Scientist: A loop tyrosine, with a phenylalanine and several arginines nearby, marks this site on UgpC, the ATP-binding protein of a bacterial sn-glycerol-3-phosphate ABC transporter.

The target sequence is: MATLSLQHIDKIYDNNVQAVFDFNLEVKDGELIVLVGPSGCGKSTTLRMVAGLEDISNGKLLLDGKDITQAPAKDRDMAMVFQNYALYGHMTVYENMAFSLTMRNEDPNVIHKKVLAAAEILNLTTQLNKKPSQLSGGQRQRVAMGRSIVRTPKVFLFDEPLSNLDAKLRGSTRREILLLHKRLKATMLYVTHDQTEALTLADRIVCMSMGHVQQVGTPLELYDTPANLFVAGFIGLPPMNFFDVNVNKGRLEGKGFAISLSDNDKKTLKNYEGKTIVLGVRPENVILGNDVGIKVTLNENLGMNTLVHGNIEGGTKITGKIRGWCDYKAGDNIKVSFDRMHFFDKETTNAIRGEVK

The starting 91-residue minibinder is: EEFNLLEIMDKKPEEEQKEIFDVLLKMAKEYIKKDKEKGLEFIPILMKLFKKHKKWYEKKYGGKIDVDSLEDFLLDKLNKGDADFDLSKYL

Predicted complex (target, then binder):
Amino acid sequence: MATLSLQHIDKIYDNNVQAVFDFNLEVKDGELIVLVGPSGCGKSTTLRMVAGLEDISNGKLLLDGKDITQAPAKDRDMAMVFQNYALYGHMTVYENMAFSLTMRNEDPNVIHKKVLAAAEILNLTTQLNKKPSQLSGGQRQRVAMGRSIVRTPKVFLFDEPLSNLDAKLRGSTRREILLLHKRLKATMLYVTHDQTEALTLADRIVCMSMGHVQQVGTPLELYDTPANLFVAGFIGLPPMNFFDVNVNKGRLEGKGFAISLSDNDKKTLKNYEGKTIVLGVRPENVILGNDVGIKVTLNENLGMNTLVHGNIEGGTKITGKIRGWCDYKAGDNIKVSFDRMHFFDKETTNAIRGEVK
Amino acid sequence: EEFNLLEIMDKKPEEEQKEIFDVLLKMAKEYIKKDKEKGLEFIPILMKLFKKHKKWYEKKYGGKIDVDSLEDFLLDKLNKGDADFDLSKYL
Repeated sequence: MATLSLQHIDKIYDNNVQAVFDFNLEVKDGELIVLVGPSGCGKSTTLRMVAGLEDISNGKLLLDGKDITQAPAKDRDMAMVFQNYALYGHMTVYENMAFSLTMRNEDPNVIHKKVLAAAEILNLTTQLNKKPSQLSGGQRQRVAMGRSIVRTPKVFLFDEPLSNLDAKLRGSTRREILLLHKRLKATMLYVTHDQTEALTLADRIVCMSMGHVQQVGTPLELYDTPANLFVAGFIGLPPMNFFDVNVNKGRLEGKGFAISLSDNDKKTLKNYEGKTIVLGVRPENVILGNDVGIKVTLNENLGMNTLVHGNIEGGTKITGKIRGWCDYKAGDNIKVSFDRMHFFDKETTNAIRGEVK
Repeated sequence: EEFNLLEIMDKKPEEEQKEIFDVLLKMAKEYIKKDKEKGLEFIPILMKLFKKHKKWYEKKYGGKIDVDSLEDFLLDKLNKGDADFDLSKYL
């Protein structure tokens, strides 16, 4: 059980390239935090700095209130959790899980109790005498987790643990990690470039770009109230639709369309009269209606929903995720409305949330 | 097979045992590109050698890598197929 405090963390490499800028995060005991972002955004560097595998250039790292900024990795009481191919194929499940403790010269009776306890948590008790080749992919991942659990670390660290798995195994393995977190109630940091992992696993997400934190919040907060254009475009599949629109006397006027604002949206945009803003609409918020004409280019039926891709007059692309089975064809003209809209300042890219901040 | 190798190495002079670590690490790096399972099999042997000569290896590599962290480091690098690391550089 552990708390982490990252305070004004910077990472600057020897060539004066700064990889992480003023990273701040307070992690509660038992919280699963997912760092997400594009390649090179600083997420893996941040995780490695927490692990003690990268030096911290500026700032402080506290574990349970104790400053460990300069502590070597061996003294941090943390464990990396590796994907299922990090098992010793010639060893049994029991031997794989026990190995690190054996190398520490722990008492064989204590090792036995720790391995059995971890196996019970992981639902592996009947598998202990098997070798990795006799296990499913999900079972191998649970054995890999067991190798970390037996060490009883304060913090578990996952560095893109699903990146080498095929699509079928990713879903089942992701569920195993979620179940493990619920059983252990352990503090976990999890790094990924995949937003699906972030949205489904995290208690809170840290969305990063170019070494900067863009937003910290629950999956719902990042999805429903993105702080800026970057977060809005990065979180959600298919990506949010964006349009340049002019605010004109209770209407938004875009290329090829105009829509009337609700009373609440008028209040939100009161300081933007006559200005151009960015309108964001998630694909699932594109519904059949009468506000915007779309010429269909592609129709993808997904069962309960249909992805309709098209162009608004003037060529602006739009994607809608329309409820139900729709049998549109390329060239068809349909009309839609937006039942939930997001607004972003054109210059700052920040979300517009009513009263001027 | 693992036991036999360790028994043979245990009969070698202590200085030779210490130098074999680097040879086995090089072999692990070479194997991981062709046969990941065989490459990873070197890790238990490397750990046993490191444990046996802990103070010497810690001094050689700057004292920041110990038994507890060495396995995690080797697994991280080799499991990802990264064979271009230098232990002395990651002190």

Colleague: All the structures and outcomes we discuss are computed predictions, with no measurement behind them. Binder helices 3 and 5 face that tyrosine, target Tyr88, and its surroundings. Each candidate is compared with the parent, the best design so far.

Scientist: What do Asp68→Trp and Glu71→Leu do in binder helix 5?

Colleague: Predicted binding is greatly reduced. In the parent, Asp68 forms a salt bridge with target Arg104, while Glu71 pairs with target Arg147 and hydrogen-bonds to Tyr88. Losing both acids probably hurts, but the candidate cannot be placed reliably, so its contacts are unknown.

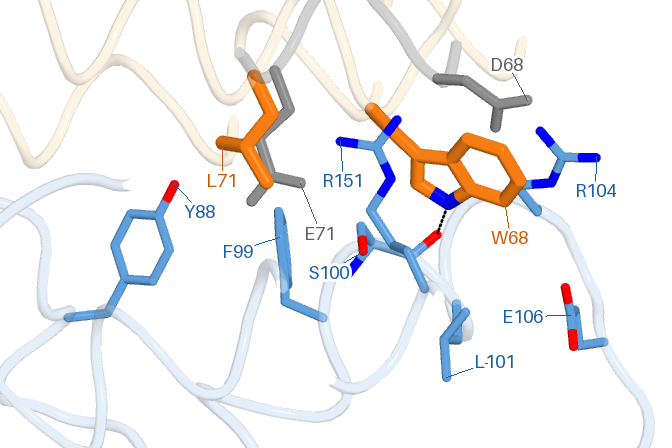
Asp68→Trp and Glu71→Leu, old side chains gray and new ones orange, with target residues including Tyr88, Phe99 and Arg104 in blue. These views use one predicted model apiece and draw its polar contacts as dashes; some don't hold up in repeat predictions, and the text doesn't count them.

Scientist: And Glu2→Ile, Lys48→Leu and Trp56→Phe, in helices 1, 3 and 4?

Colleague: They leave predicted binding essentially unchanged, so the parent stays. Leu48 rests against target Met103 as the lysine does, suggesting either carbon chain serves. Ile2 only grazes target His90, and position 56 has no lasting contact either way.

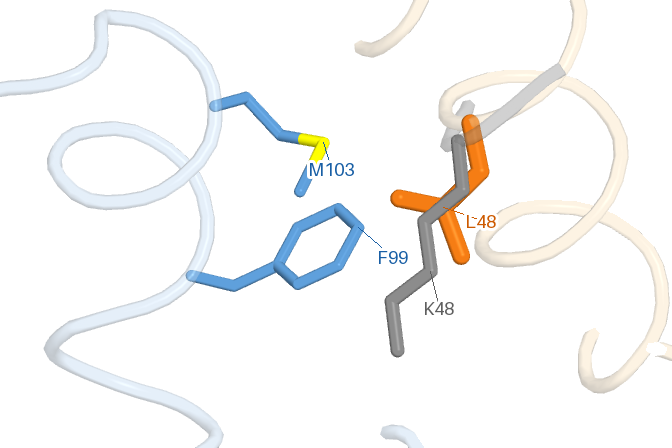
Lys48→Leu with target Phe99 and Met103.

Scientist: What about Glu71→Tyr with Asn79→Gly, both in helix 5?

Colleague: That pair sharply reduces predicted binding, and no dependable bound arrangement emerges. It removes Glu71's charge and the Asn79 side chain that meets target Ala86. Glycine can also loosen a helix, so either replacement could be responsible.

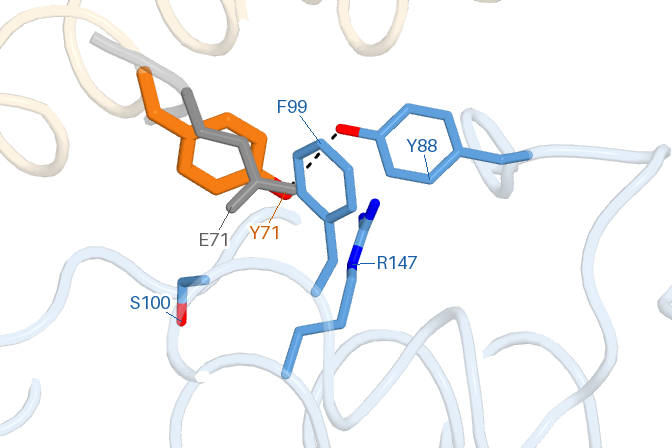
Glu71→Tyr with target Tyr88, Phe99, Ser100 and Arg147.

Scientist: How do Glu37→Tyr in helix 3 and Lys80→Arg in helix 5 fare?

Colleague: Predicted binding is improved, and this becomes the parent. Where Glu37 merely brushes target Gly89, Tyr37 lies against target Tyr85, plausibly burying more surface. Arg80 gives up lysine's salt bridge to target Asp159 and approaches the target's similarly charged Arg48, so its contacts explain no gain.

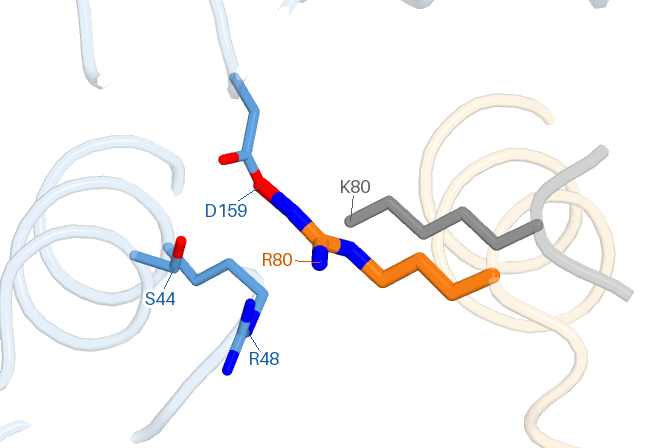
Lys80→Arg with target Ser44, Arg48 and Asp159.

Scientist: What follows from Lys36→Thr and Lys51→Tyr in helix 3?

Colleague: Reduced predicted binding, so neither is kept. Thr36 loses lysine's contact with target Tyr85. Tyr51 touches target Met103 and Arg104, but lacks lysine's hydrogen bonds to target Asn105 and the Thr102 backbone. The shorter threonine or the bulky ring may be the cost.

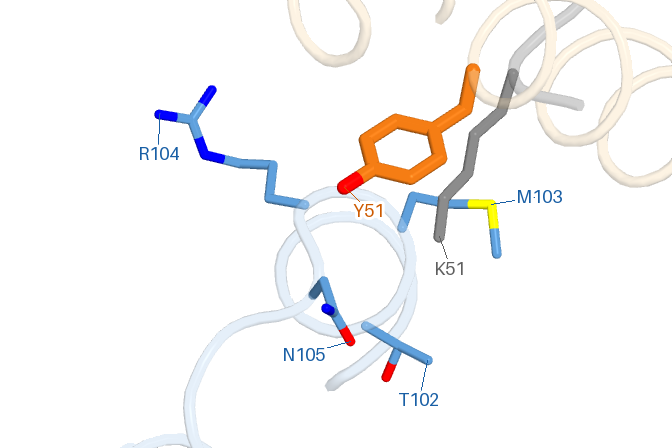
Lys51→Tyr with target Thr102, Met103, Arg104 and Asn105.

Scientist: Suppose it is Lys51→Ala, with Tyr90→Phe in the binder's terminal loop?

Colleague: This candidate improves predicted binding and takes over as parent. Ala51 also loses those hydrogen bonds, so they appear dispensable. It still touches target Met103, now joined by binder Met47, and Phe90 keeps tyrosine's contact with target Leu53. Nonpolar side chains may suit both greasy partners. Elsewhere, binder Asp72 gains target Met80, while binder Pro44 loses target His90.

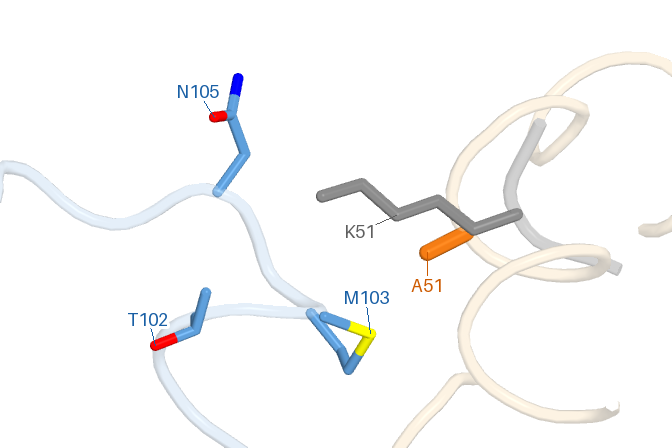
Lys51→Ala with target Thr102, Met103 and Asn105.

Scientist: What happens with Asp68→Gln and Ser69→Asp in helix 5?

Colleague: There is a large reduction in predicted binding. The parent's Asp68 bridges target Arg104 and Arg151. Neutral Gln68 forfeits both salt bridges and hydrogen-bonds to target Ser100. Asp69, beside target Ala73 and Lys74 like the serine, picks up Arg151, but some packing against target Tyr88, Met80 and Leu53 disappears. An acid one position along seems a poor substitute.

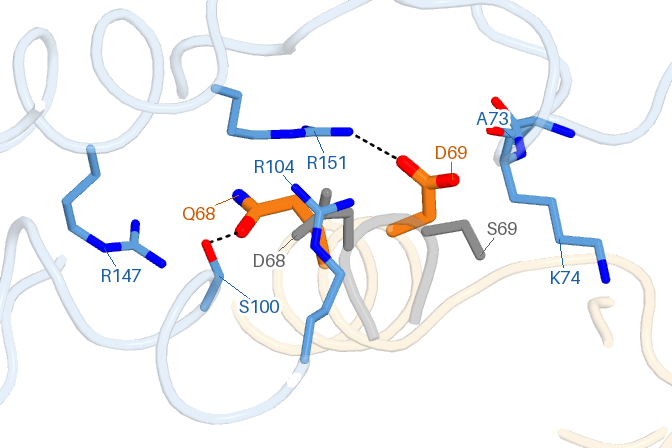
Asp68→Gln and Ser69→Asp with target residues including Lys74, Ser100, Arg104 and Arg151.

Scientist: And Val67→Leu with Arg80→Lys, in the same helix?

Colleague: Predicted binding is reduced, although Lys80 regains the salt bridge to target Asp159 while staying near Arg48. Leu67 meets target Met103 as valine does, but binder Ala51 loses that contact, and binder Leu40 leaves target Ala86 and Tyr88. The lost packing may outweigh the added polar contacts, so the parent stands.

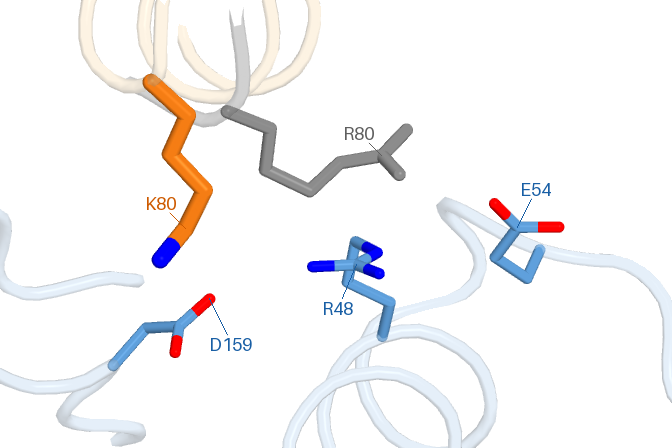
Arg80→Lys with target Arg48, Glu54 and Asp159.

Scientist: How about Leu40→Pro in helix 3, together with Asp68→Tyr?

Colleague: These also reduce predicted binding. Tyr68 spreads over target Ser100, Leu101, Arg104 and Arg151 and hydrogen-bonds to Glu106, but cannot form aspartate's salt bridges. Pro40 gives up most of leucine's contact with target Ala86 and Tyr88 and may distort the helix. The new contacts apparently fail to compensate.

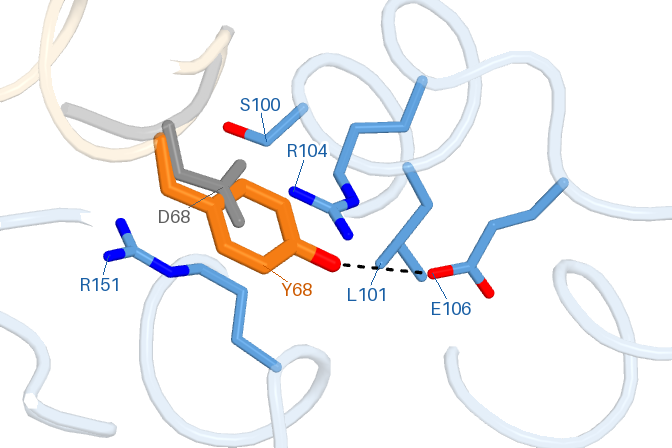
Asp68→Tyr with target Ser100, Leu101, Arg104, Glu106 and Arg151.

Scientist: What do Leu40→Ala and Asn79→Gln give?

Colleague: Predicted binding is about unchanged, and neither carries forward. Gln79 reaches farther than asparagine, which only skims the target here, and hydrogen-bonds to the backbone of target Gln83 and Asp159. Ala40 hardly reaches target Tyr88, so a gain and a loss may cancel.

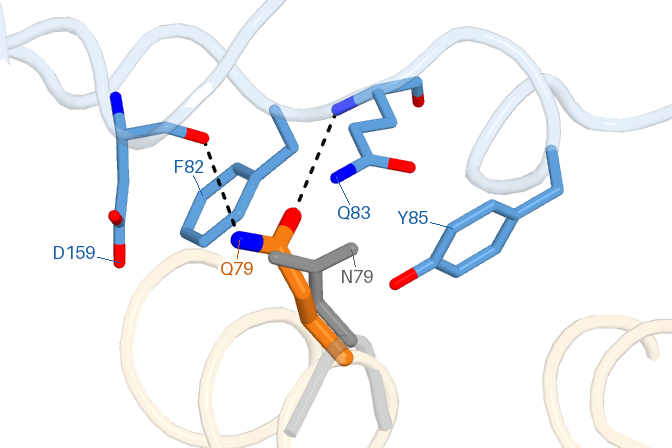
Asn79→Gln with target Phe82, Gln83, Tyr85 and Asp159.

Scientist: What of Ile43→Met in helix 3, plus Asp72→Phe and Leu75→Tyr in helix 5?

Colleague: Together they reduce predicted binding severely, leaving no trustworthy placement. In the parent, Ile43 touches target Tyr88, Asp72 pairs with target Arg151, and Leu75 sits against target Phe82. Removing an acid and crowding in two rings could each hurt, though the methionine may contribute too.

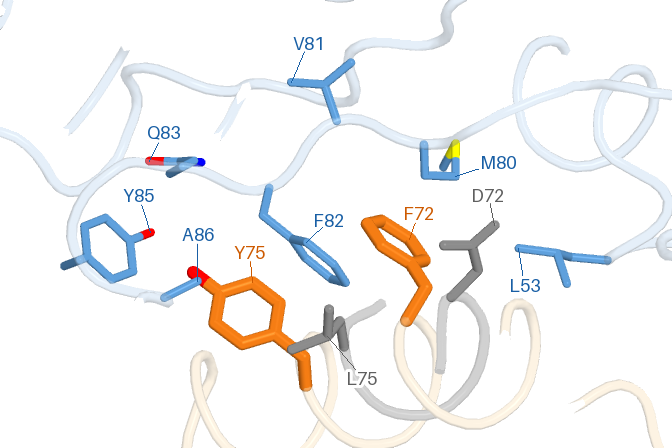
Asp72→Phe and Leu75→Tyr with target residues including Met80, Phe82 and Ala86.

Scientist: And Glu2→Ile, Pro44→Tyr and Phe73→Tyr, in helices 1, 3 and 5?

Colleague: Improved predicted binding makes this the new parent. Tyr44 keeps proline's contacts with target Tyr88, Met91 and Phe99 and adds target His90, which binder Phe3 now meets too. Binder Ile43 and Met47 lose target Tyr88 and Met103, respectively. Tyr73 touches target Leu53 as phenylalanine does, and Ile2 has no stable contact. A ring plausibly suits the aromatic patch at binder position 44, and removing proline may steady the helix, but no candidate isolates that replacement.

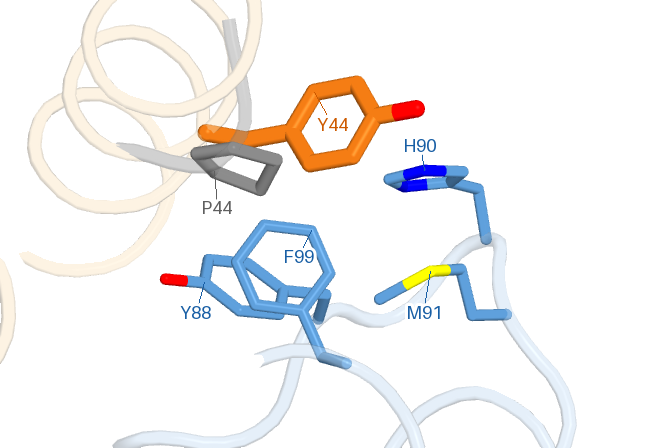
Pro44→Tyr with target Tyr88, His90, Met91 and Phe99.

Scientist: What comes of Ala51→Lys and Val67→Ala, with Ala83→Ser in a binder loop?

Colleague: Predicted binding is reduced, and the parent is retained. Lys51 adds contact with target Asn105, positions 51 and 67 both still touch target Met103, and position 83 has no steady partner. The contacts offer no clear explanation; perhaps alanine covers the methionine less fully than valine, or lysine suits it less well.

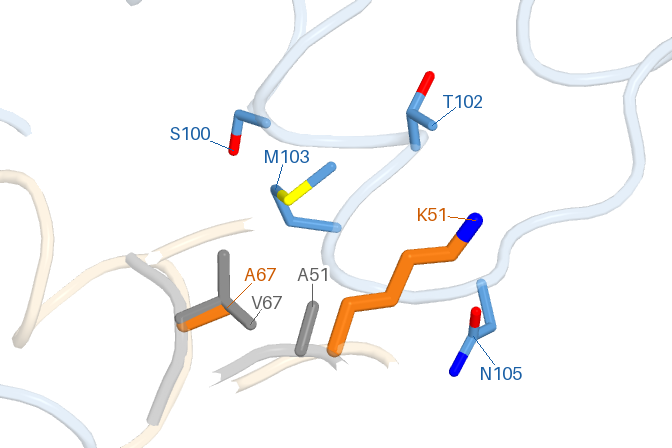
Ala51→Lys and Val67→Ala with target Ser100, Thr102, Met103 and Asn105.

Scientist: Which design is best overall?

Colleague: The one carrying Glu2→Ile, Glu37→Tyr, Pro44→Tyr, Lys51→Ala, Phe73→Tyr, Lys80→Arg and Tyr90→Phe. Its predicted binding is greatly improved over the start, with moderate confidence in the modelled interface.

Its sequence is: EIFNLLEIMDKKPEEEQKEIFDVLLKMAKEYIKKDKYKGLEFIYILMKLFAKHKKWYEKKYGGKIDVDSLEDYLLDKLNRGDADFDLSKFL

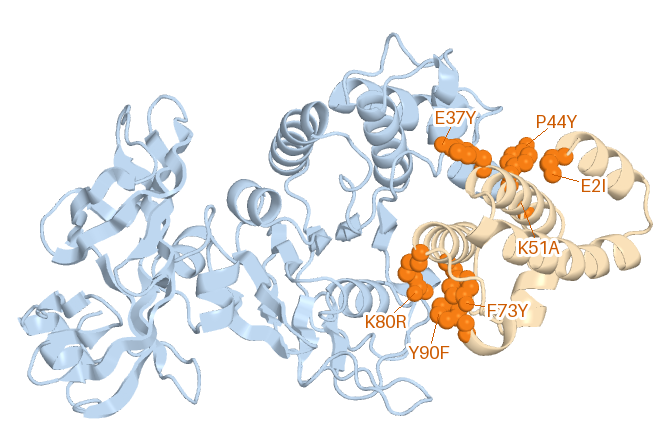
The whole final complex, target pale blue and binder pale orange, with side chains that differ from the start as orange spheres.

Scientist: So what does this target want from a binder?

Colleague: The predictions favor acids on binder helix 5: Asp68, Glu71 and Asp72, facing the target's cluster of Arg104, Arg147 and Arg151. On helix 3, they favor Tyr37 against target Tyr85, and Tyr44 in the patch around target Tyr88 and Phe99. Compact nonpolar Ala51 and Val67 suit target Met103, Leu75 suits target Phe82, and rings at binder positions 73 and 90 cover target Leu53.

They disfavor candidates that swap those acids for neutral or bulky residues, or put proline or glycine into the contacting helices, and an extra hydrogen bond or salt bridge guarantees no gain. Since every candidate combines replacements, each preference for a single position remains an inference.